Recognition of an AlpA family regulator by a helical minibinder

A protein surface rich in hydroxyls, amides and lysines poses a particular chemical problem: a binder must displace water from these groups and offer something in return, while also covering the nonpolar side chains between them. The target here was an AlpA family transcriptional regulator from Nitrosomonas, and the binder had 90 residues. All structures and outcomes were computed rather than measured, so the effects on binding may be mistaken.

Target sequence: MNQTISTPQHQLQQKKHQSTSQLERLLYLAEVEFQTGFKTSFLYQLMKEGKFPKPVKIGNASRWRESEVQQWIHDQINVASSKHPKA

Starting binder sequence: SYAEPNALVEEFKADVRRALDAGDFELLRRLADEYAVRHVDILVAQRGEELGINSPEAYEEDREYNKEMFEDILYMIIEERRAELAAANQ

Co-folded model of the target and the binder:
């Protein structure tokens, strides 16, 4: 049952390579609000609940990876589509 | 709706800017704590049960999280002012 398998570093490196974009942007909060259409209090509540991507810290500044924010938007559209067809 | 807590966030931004303009660093130091209490009280009044803010421990955890939110906003405004000062020195 115990397997001595390739290290997680190999899997993380492959995942990083596939998901890494030359056009990755780090967003200010105002840009996150603009892209999602939601305001600060709601976004922070979602982050507390693990339902929105958390920022990275650059010094004291919080920045959000645009790819993660866009993926969240896409996921919300899919969830909404699932609920509306049944109504 | 998050209209009321979001309006409080805008009020905080205005207070931070006024405190910075006035050089009122004592007030600036306290603003995140004071607004965190006000903000979490609104959330509890509107949807405390839904959010699970139903014990002193849950309240304090949420208050500290709210303080972090206001601190993030504070640092954003400080960075704006640093950029304005850099541009003025051009």
């Amino acid at each position: 049952m115990n397997q001595t398998i390739s290290t997680p570093q190999h899997q993380l490196q492959q995942k990083k390579h596939q998901s890494t974009s030359q056009l990755e942007r780090l967003l200010y909060l105002a840009e996150v609000e603009f892209q999602t259409g939601f305001k600060t209090s709601f976004l922070y509540q979602l982050m507390k609940e693990g339902k929105f991507p958390k920022p990275v810290k650059i010094g004291n500044a919080s920045r959000w990876r645009e790819s993660e924010v866009q993926q969240w938007i896409h996921d919300q559209i899919n969830v909404a589509s699932s609920k509306h067809p049944k109504a | 709706s998050y209209a009321e807590p979001n309006a409080l966030v805008e009020e905080f931004k205005a207070d931070v800017r006024r405190a910075l303009d006035a050089g009122d660093f004592e007030l600036l130091r306290r603003l995140a704590d004071e607004y965190a209490v006000r903000h979490v009280d609104i959330l509890v009044a509107q949807r405390g049960e839904e959010l699970g803010i139903n014990s002193p421990e849950a309240y304090e955890e949420d208050r500290e999280y709210n303080k972090e939110m206001f601190e993030d906003i504070l640092y954003m405004i400080i960075e704006e002012r640093r950029a304005e000062l850099a541009a003025a020195n051009q």

The site centred on a target helix bearing T40, S41, F42, Y44, Q45, M47 and K48, with K39 just before it. Nearby lay the target's helical L29, strand residues K57, S62 and R63, and loop residue N60. Three binder helices faced this surface. Every substitution was in the binder, and each trial was made from, and compared with, the best design so far, called the working design.

(1) Y2I/L51I/D72G altered all three helices. Binder Y2, in the first, had packed against target S41, F42 and Q45, and L51, in the second, against target Q45. D72, in the third, had hydrogen-bonded to target Y44 and S62 and formed a salt bridge with K57. The upshot was much poorer predicted binding. No reliable pose emerged. Glycine offers no carboxylate and tends to destabilise helices, but any of the three substitutions could have contributed.

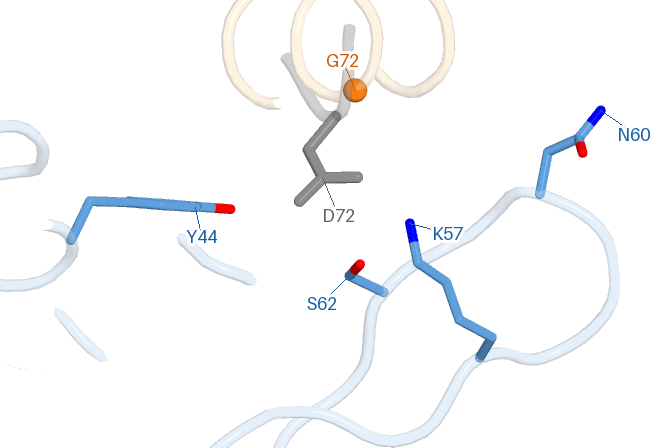
D72G, laid onto the earlier design's pose near target Y44, K57 and S62, with the old side chain gray, the new residue orange and the target's residues blue. Dashes in these pictures mark polar contacts in a single prediction; the text follows the consensus of the predictions, so the two can differ.

(2) L51T/Y65Q/M69L again replaced the leucine at target Q45, along with two third-helix residues. Binder Y65 had packed against target Y44 and K48 and hydrogen-bonded to their backbone, while M69 had rested on target T40 and Y44. The variant was predicted to be far less able to bind. Its placement was uncertain, and reduced nonpolar cover around target Y44 was one possible cause.

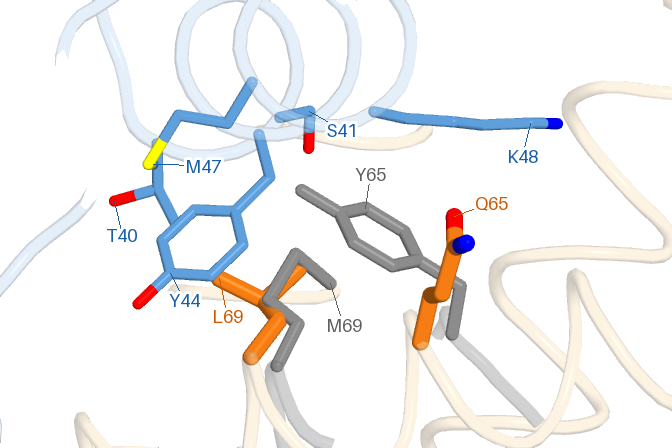
Y65Q and M69L near target T40, Y44, M47 and K48.

(3) D72S changed only the aspartate that had linked target Y44, K57 and S62. It was expected to weaken binding greatly. No convincing complex formed in the model. Serine can hydrogen-bond, but it is shorter and uncharged, so it probably could not serve partners on both the target's helix and its strands.

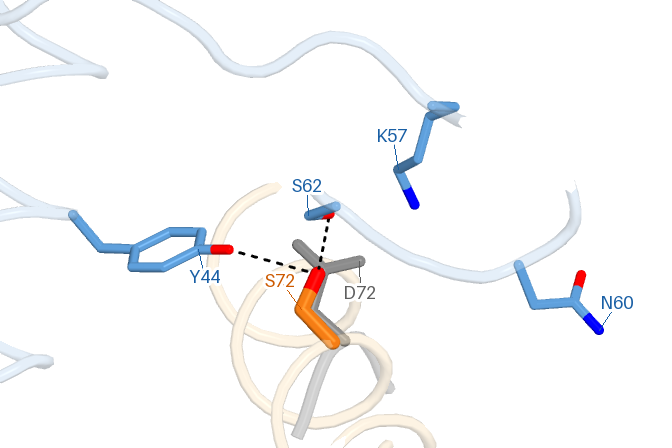
D72S near target Y44, K57, N60 and S62.

(4) N6V/V9N/H39N addressed the start of the target helix. In the binder's first helix, N6 had packed on target K39 and hydrogen-bonded to the side chain and backbone of S41, and V9 had touched target T40. Second-helix H39 had also hydrogen-bonded to target S41. With these substitutions, computed affinity fell sharply. The pose was unresolved, perhaps because both hydrogen-bonding partners of that serine had changed together.

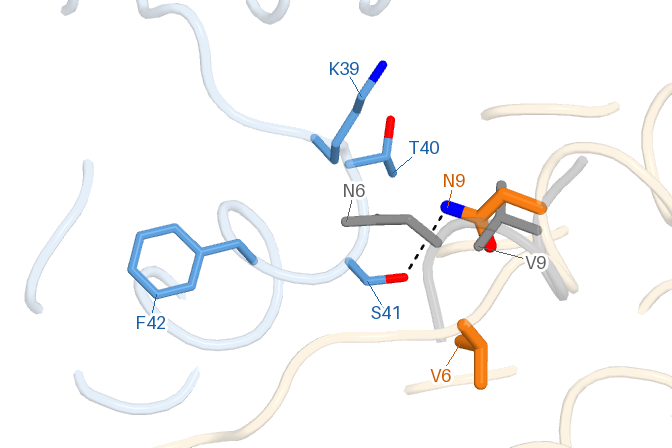
N6V and V9N near target K39, T40 and S41.

(5) L51V/D62E/I73R shortened the leucine at target Q45 and changed two third-helix residues. Binder D62 had formed a salt bridge with target K48, and I73 had grazed target L29 and T40. Predicted affinity, with the working design as reference, decreased greatly. No dependable pose was found. Arginine may have been unwelcome beside the target's leucine, although its effect was not isolated.

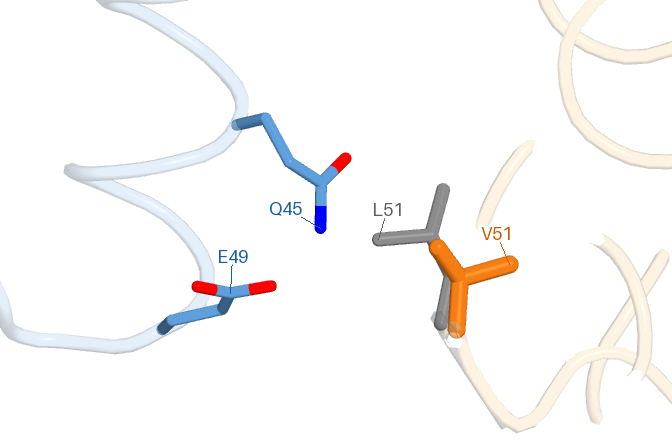
L51V, laid onto the earlier design's pose near target Q45 and E49.

(6) N6D/K13E/Y65F replaced the asparagine at target K39 and S41, a first-helix lysine with no steady target contact, and the tyrosine at target Y44 and K48. The result was a variant modelled to bind much worse. It had no trustworthy pose, leaving the charge changes and the missing hydroxyl impossible to disentangle.

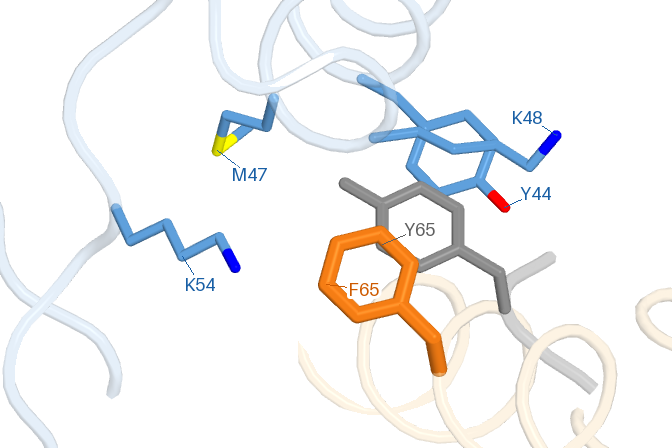
Y65F near target Y44, M47 and K48.

(7) N6D alone exchanged the amide at target K39 and S41 for a carboxylate. The variant was predicted to be better able to bind, and it became the working design. Aspartate kept the same packing and hydrogen bonds. Its charge plausibly suited the neighbouring lysine and the exposed backbone NH groups typical of a helix's first turn, although no salt bridge appeared. N6D by itself therefore could not explain trial 6.

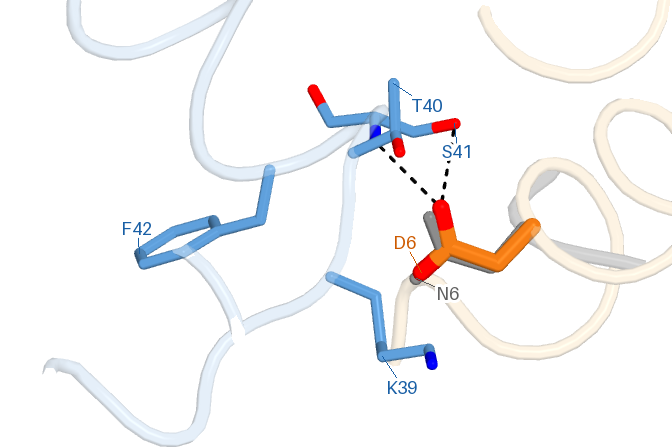
N6D near target K39, T40, S41 and F42.

(8) L51H/D72L/M76Q replaced the leucine at target Q45, the aspartate then bonded to target Y44 and K57, and a third-helix methionine packed against target L29 and W64. These substitutions were expected to weaken binding. Binder H51 only brushed target Q45 and K48, L72 packed on target L29, S62 and W64, and Q76 hydrogen-bonded to the backbone of target S62. The new contacts apparently did not repay the lost ones, including the salt bridge.

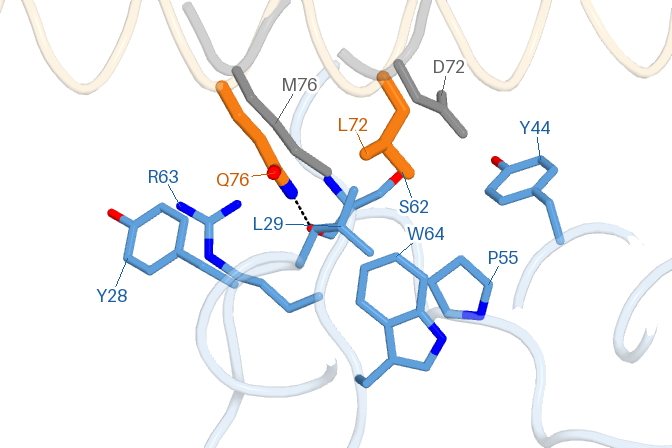
D72L and M76Q near target L29, Y44, S62 and W64.

(9) Y65F/N66F/M76A lay wholly in the third helix. Binder Y65 had engaged target Y44 and K48, N66 had made no steady contact, and M76 had covered target L29 and W64. With this set, modelled affinity rose, and all three substitutions entered the working design. Binder F65 gave up the backbone hydrogen bonds but added target M47 to its packing, F66 lay against target Q45 and K48, and A76 made no lasting contact. Elsewhere, binder D62, D72 and I73 gained packing on target K48, Y44 and T40, respectively, while the first helix lost some contact with target T40 and S41. Closer nonpolar fit along the target helix may have been responsible. The result also cast suspicion on K13E in trial 6, without proving it.

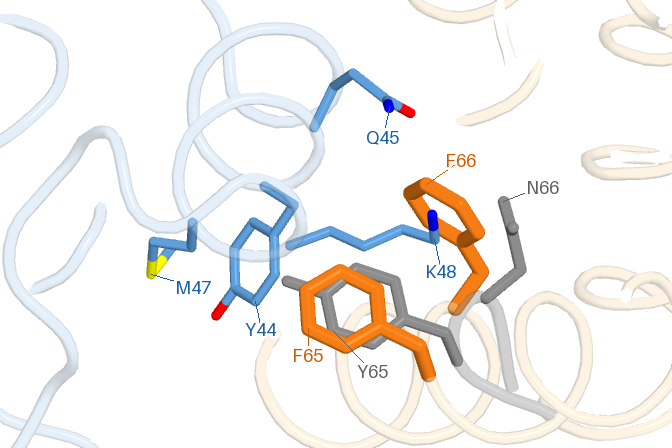
Y65F and N66F near target Y44, Q45, M47 and K48.

(10) P5L/F25Y/I77L changed one residue per helix. Binder P5 had only skimmed target S41, and neither F25 nor I77 had steadily touched the target. Computed affinity relative to the working design increased, and all three were carried forward. Binder L5 packed on target S41, while Y25 and L77 remained out of contact. Binder H39 regained its hydrogen bond to target S41 as D6 lost its own, and D62 lost its packing on target K48. Leucine's reach and helix preference offered a plausible explanation, but P5L was not tested alone.

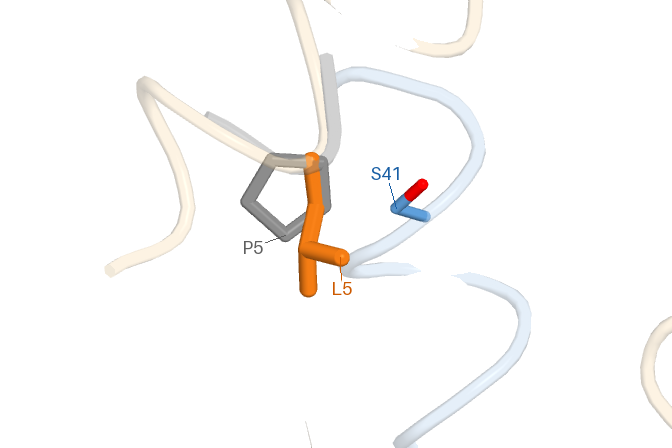
P5L beside target S41.

(11) R47K/M69N/E79Y replaced a second-helix arginine without steady contacts, the methionine on target T40 and Y44, and a third-helix glutamate salt-bridged to target R63. The variant emerged with far worse predicted binding. It could not be placed with confidence. Losing either the methionine's nonpolar cover or the charge pair might have accounted for this.

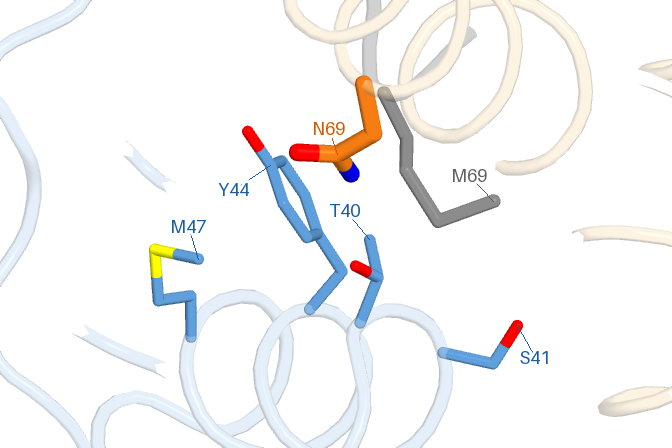
M69N, laid onto the earlier design's pose near target T40, Y44 and M47.

(12) Y2L alone replaced the ring that had packed against target S41 and F42. The model left this binder less able to bind. Leucine still touched target F42 but no longer S41, suggesting that tyrosine's longer, flatter side chain spanned the pair more effectively.

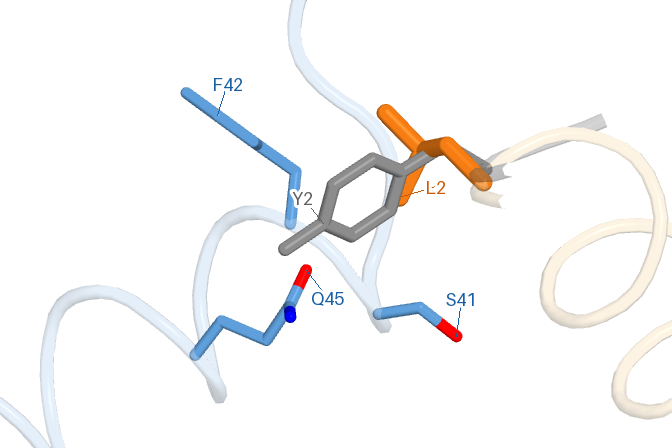
Y2L near target S41, F42 and Q45.

(13) Y2A/L43A/F66L trimmed that same tyrosine, a second-helix leucine that had grazed target Q45, and the phenylalanine by then only lightly touching target Y44, Q45 and K48. The set was expected to weaken binding severely. None of the new residues held a steady contact. The loss at position 2 agreed with trial 12, though the lighter contacts may also have mattered.

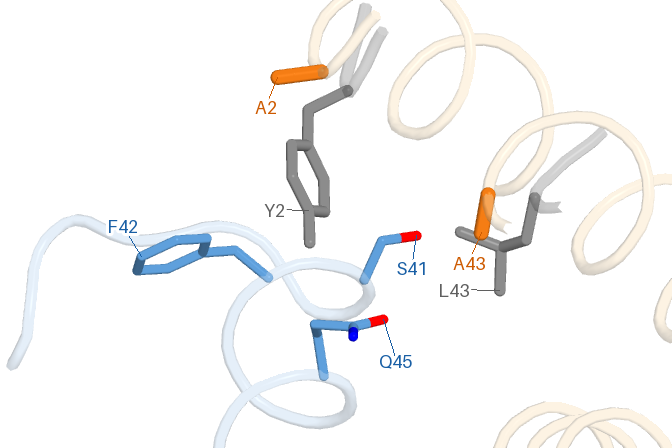
Y2A and L43A near target S41, F42 and Q45.

(14) Y2F/D62L/D72N removed the hydroxyl from the ring at target S41 and F42 and neutralised the aspartates paired with target K48 and K57. Through these changes, predicted affinity fell steeply. No credible pose remained. Given trial 3, the lost charge at binder position 72 was a reasonable suspect, and little could be concluded about Y2F.

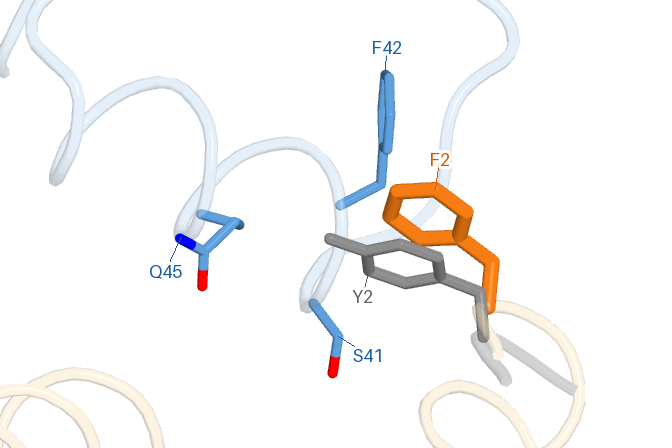
Y2F, laid onto the earlier design's pose near target S41, F42 and Q45.

(15) L43H/D62W/Y75S replaced the leucine grazing target Q45, the aspartate paired with target K48, and a third-helix tyrosine packed on target N60. Modelled affinity was roughly maintained, and the working design was left unchanged. Binder H43 packed on target Q45, W62 covered target Q45 and K48, and S75 scarcely reached target N60. Binder Y2 traded target S41 for packing and a hydrogen bond at Q45, which binder L51 also contacted. The added packing may have offset the lost salt bridge and the reduced loop contact.

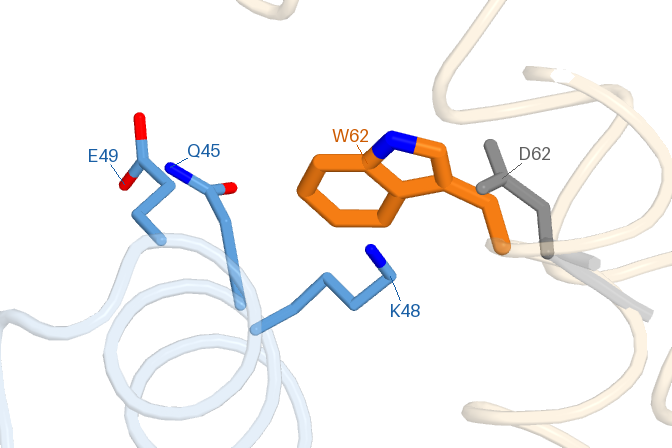
D62W near target Q45, K48 and E49.

(16) I73S alone put a small polar residue in place of the isoleucine packed on target T40. The outcome was much weaker predicted binding. Serine made no steady contact, and the pose shifted. Binder H39 lost target S41, F65 lost target K48, and M69 moved from target Y44 to L29. New polar links, from binder D62 to target Y44 and binder D72 to target R63, evidently did not compensate. The isoleucine had probably helped hold the helices in register.

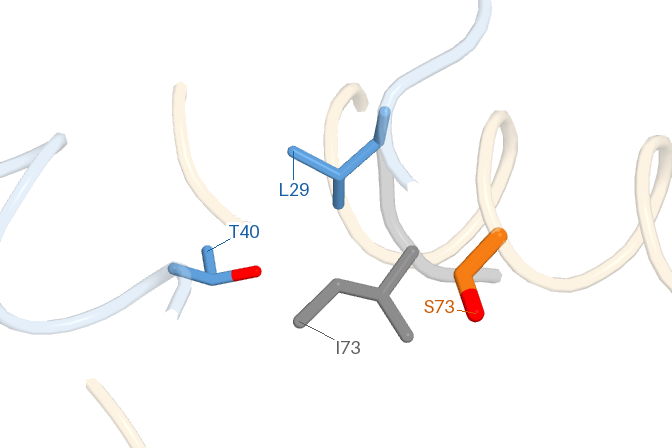
I73S near target L29 and T40.

(17) D6W replaced the aspartate packed against target K39. The variant was predicted to be less able to bind. Tryptophan also packed on that lysine, so the contacts did not explain the decline. Lost charge complementarity would be consistent with aspartate's earlier advantage over asparagine.

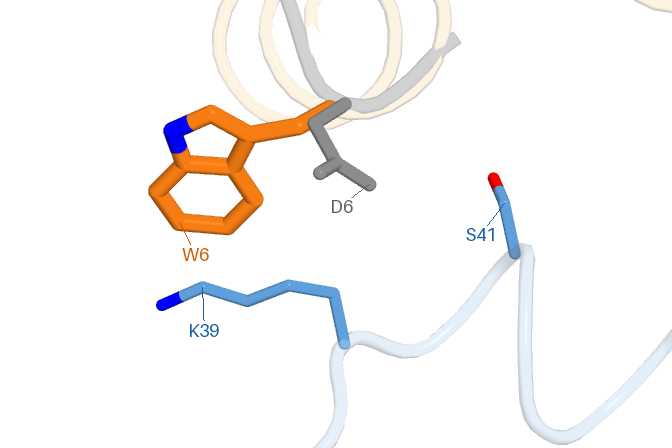
D6W near target K39 and S41.

The best design overall came from trial 10 and carried P5L/N6D/F25Y/Y65F/N66F/M76A/I77L. It was predicted to bind far better than the starting binder, with a confidently modelled interface.

Final binder sequence: SYAELDALVEEFKADVRRALDAGDYELLRRLADEYAVRHVDILVAQRGEELGINSPEAYEEDREFFKEMFEDILYALIEERRAELAAANQ

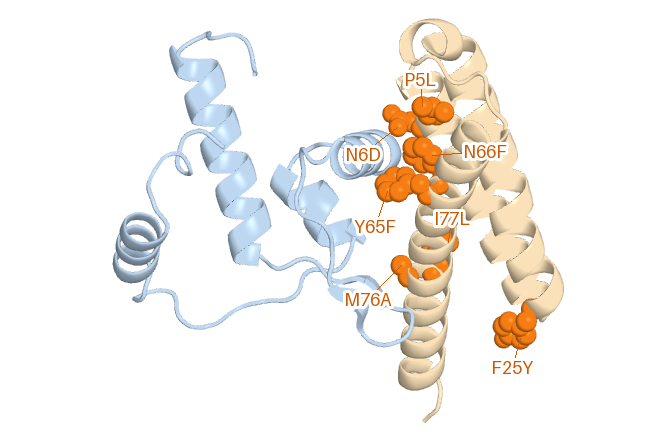
The final complex, with the target pale blue, the binder pale orange and the side chains that differ from the start shown as orange spheres.

For this target, the predictions favored nonpolar cover along the exposed helix, bordered by acidic residues facing its lysines and arginine. Single substitutions gave the firmest guidance: aspartate at binder position 72 for target Y44, K57 and S62, isoleucine at 73 for target T40, tyrosine at 2 for target S41 and F42, and aspartate at 6 beside target K39.

Support for other positions came from grouped substitutions and the final contacts. Binder F65 and M69 covered the target surface around Y44, L5 and H39 gave target S41 packing and a hydrogen bond, and E79 paired with target R63. Binder D62 at target K48 and Y75 at target N60 appeared more negotiable when packing was added nearby.

The predictions argued against serine at binder position 72 or 73, a smaller aliphatic residue at 2, and tryptophan at 6. More tentatively, they disfavored any uncharged residue at 72 and polar replacements at 65 or 69.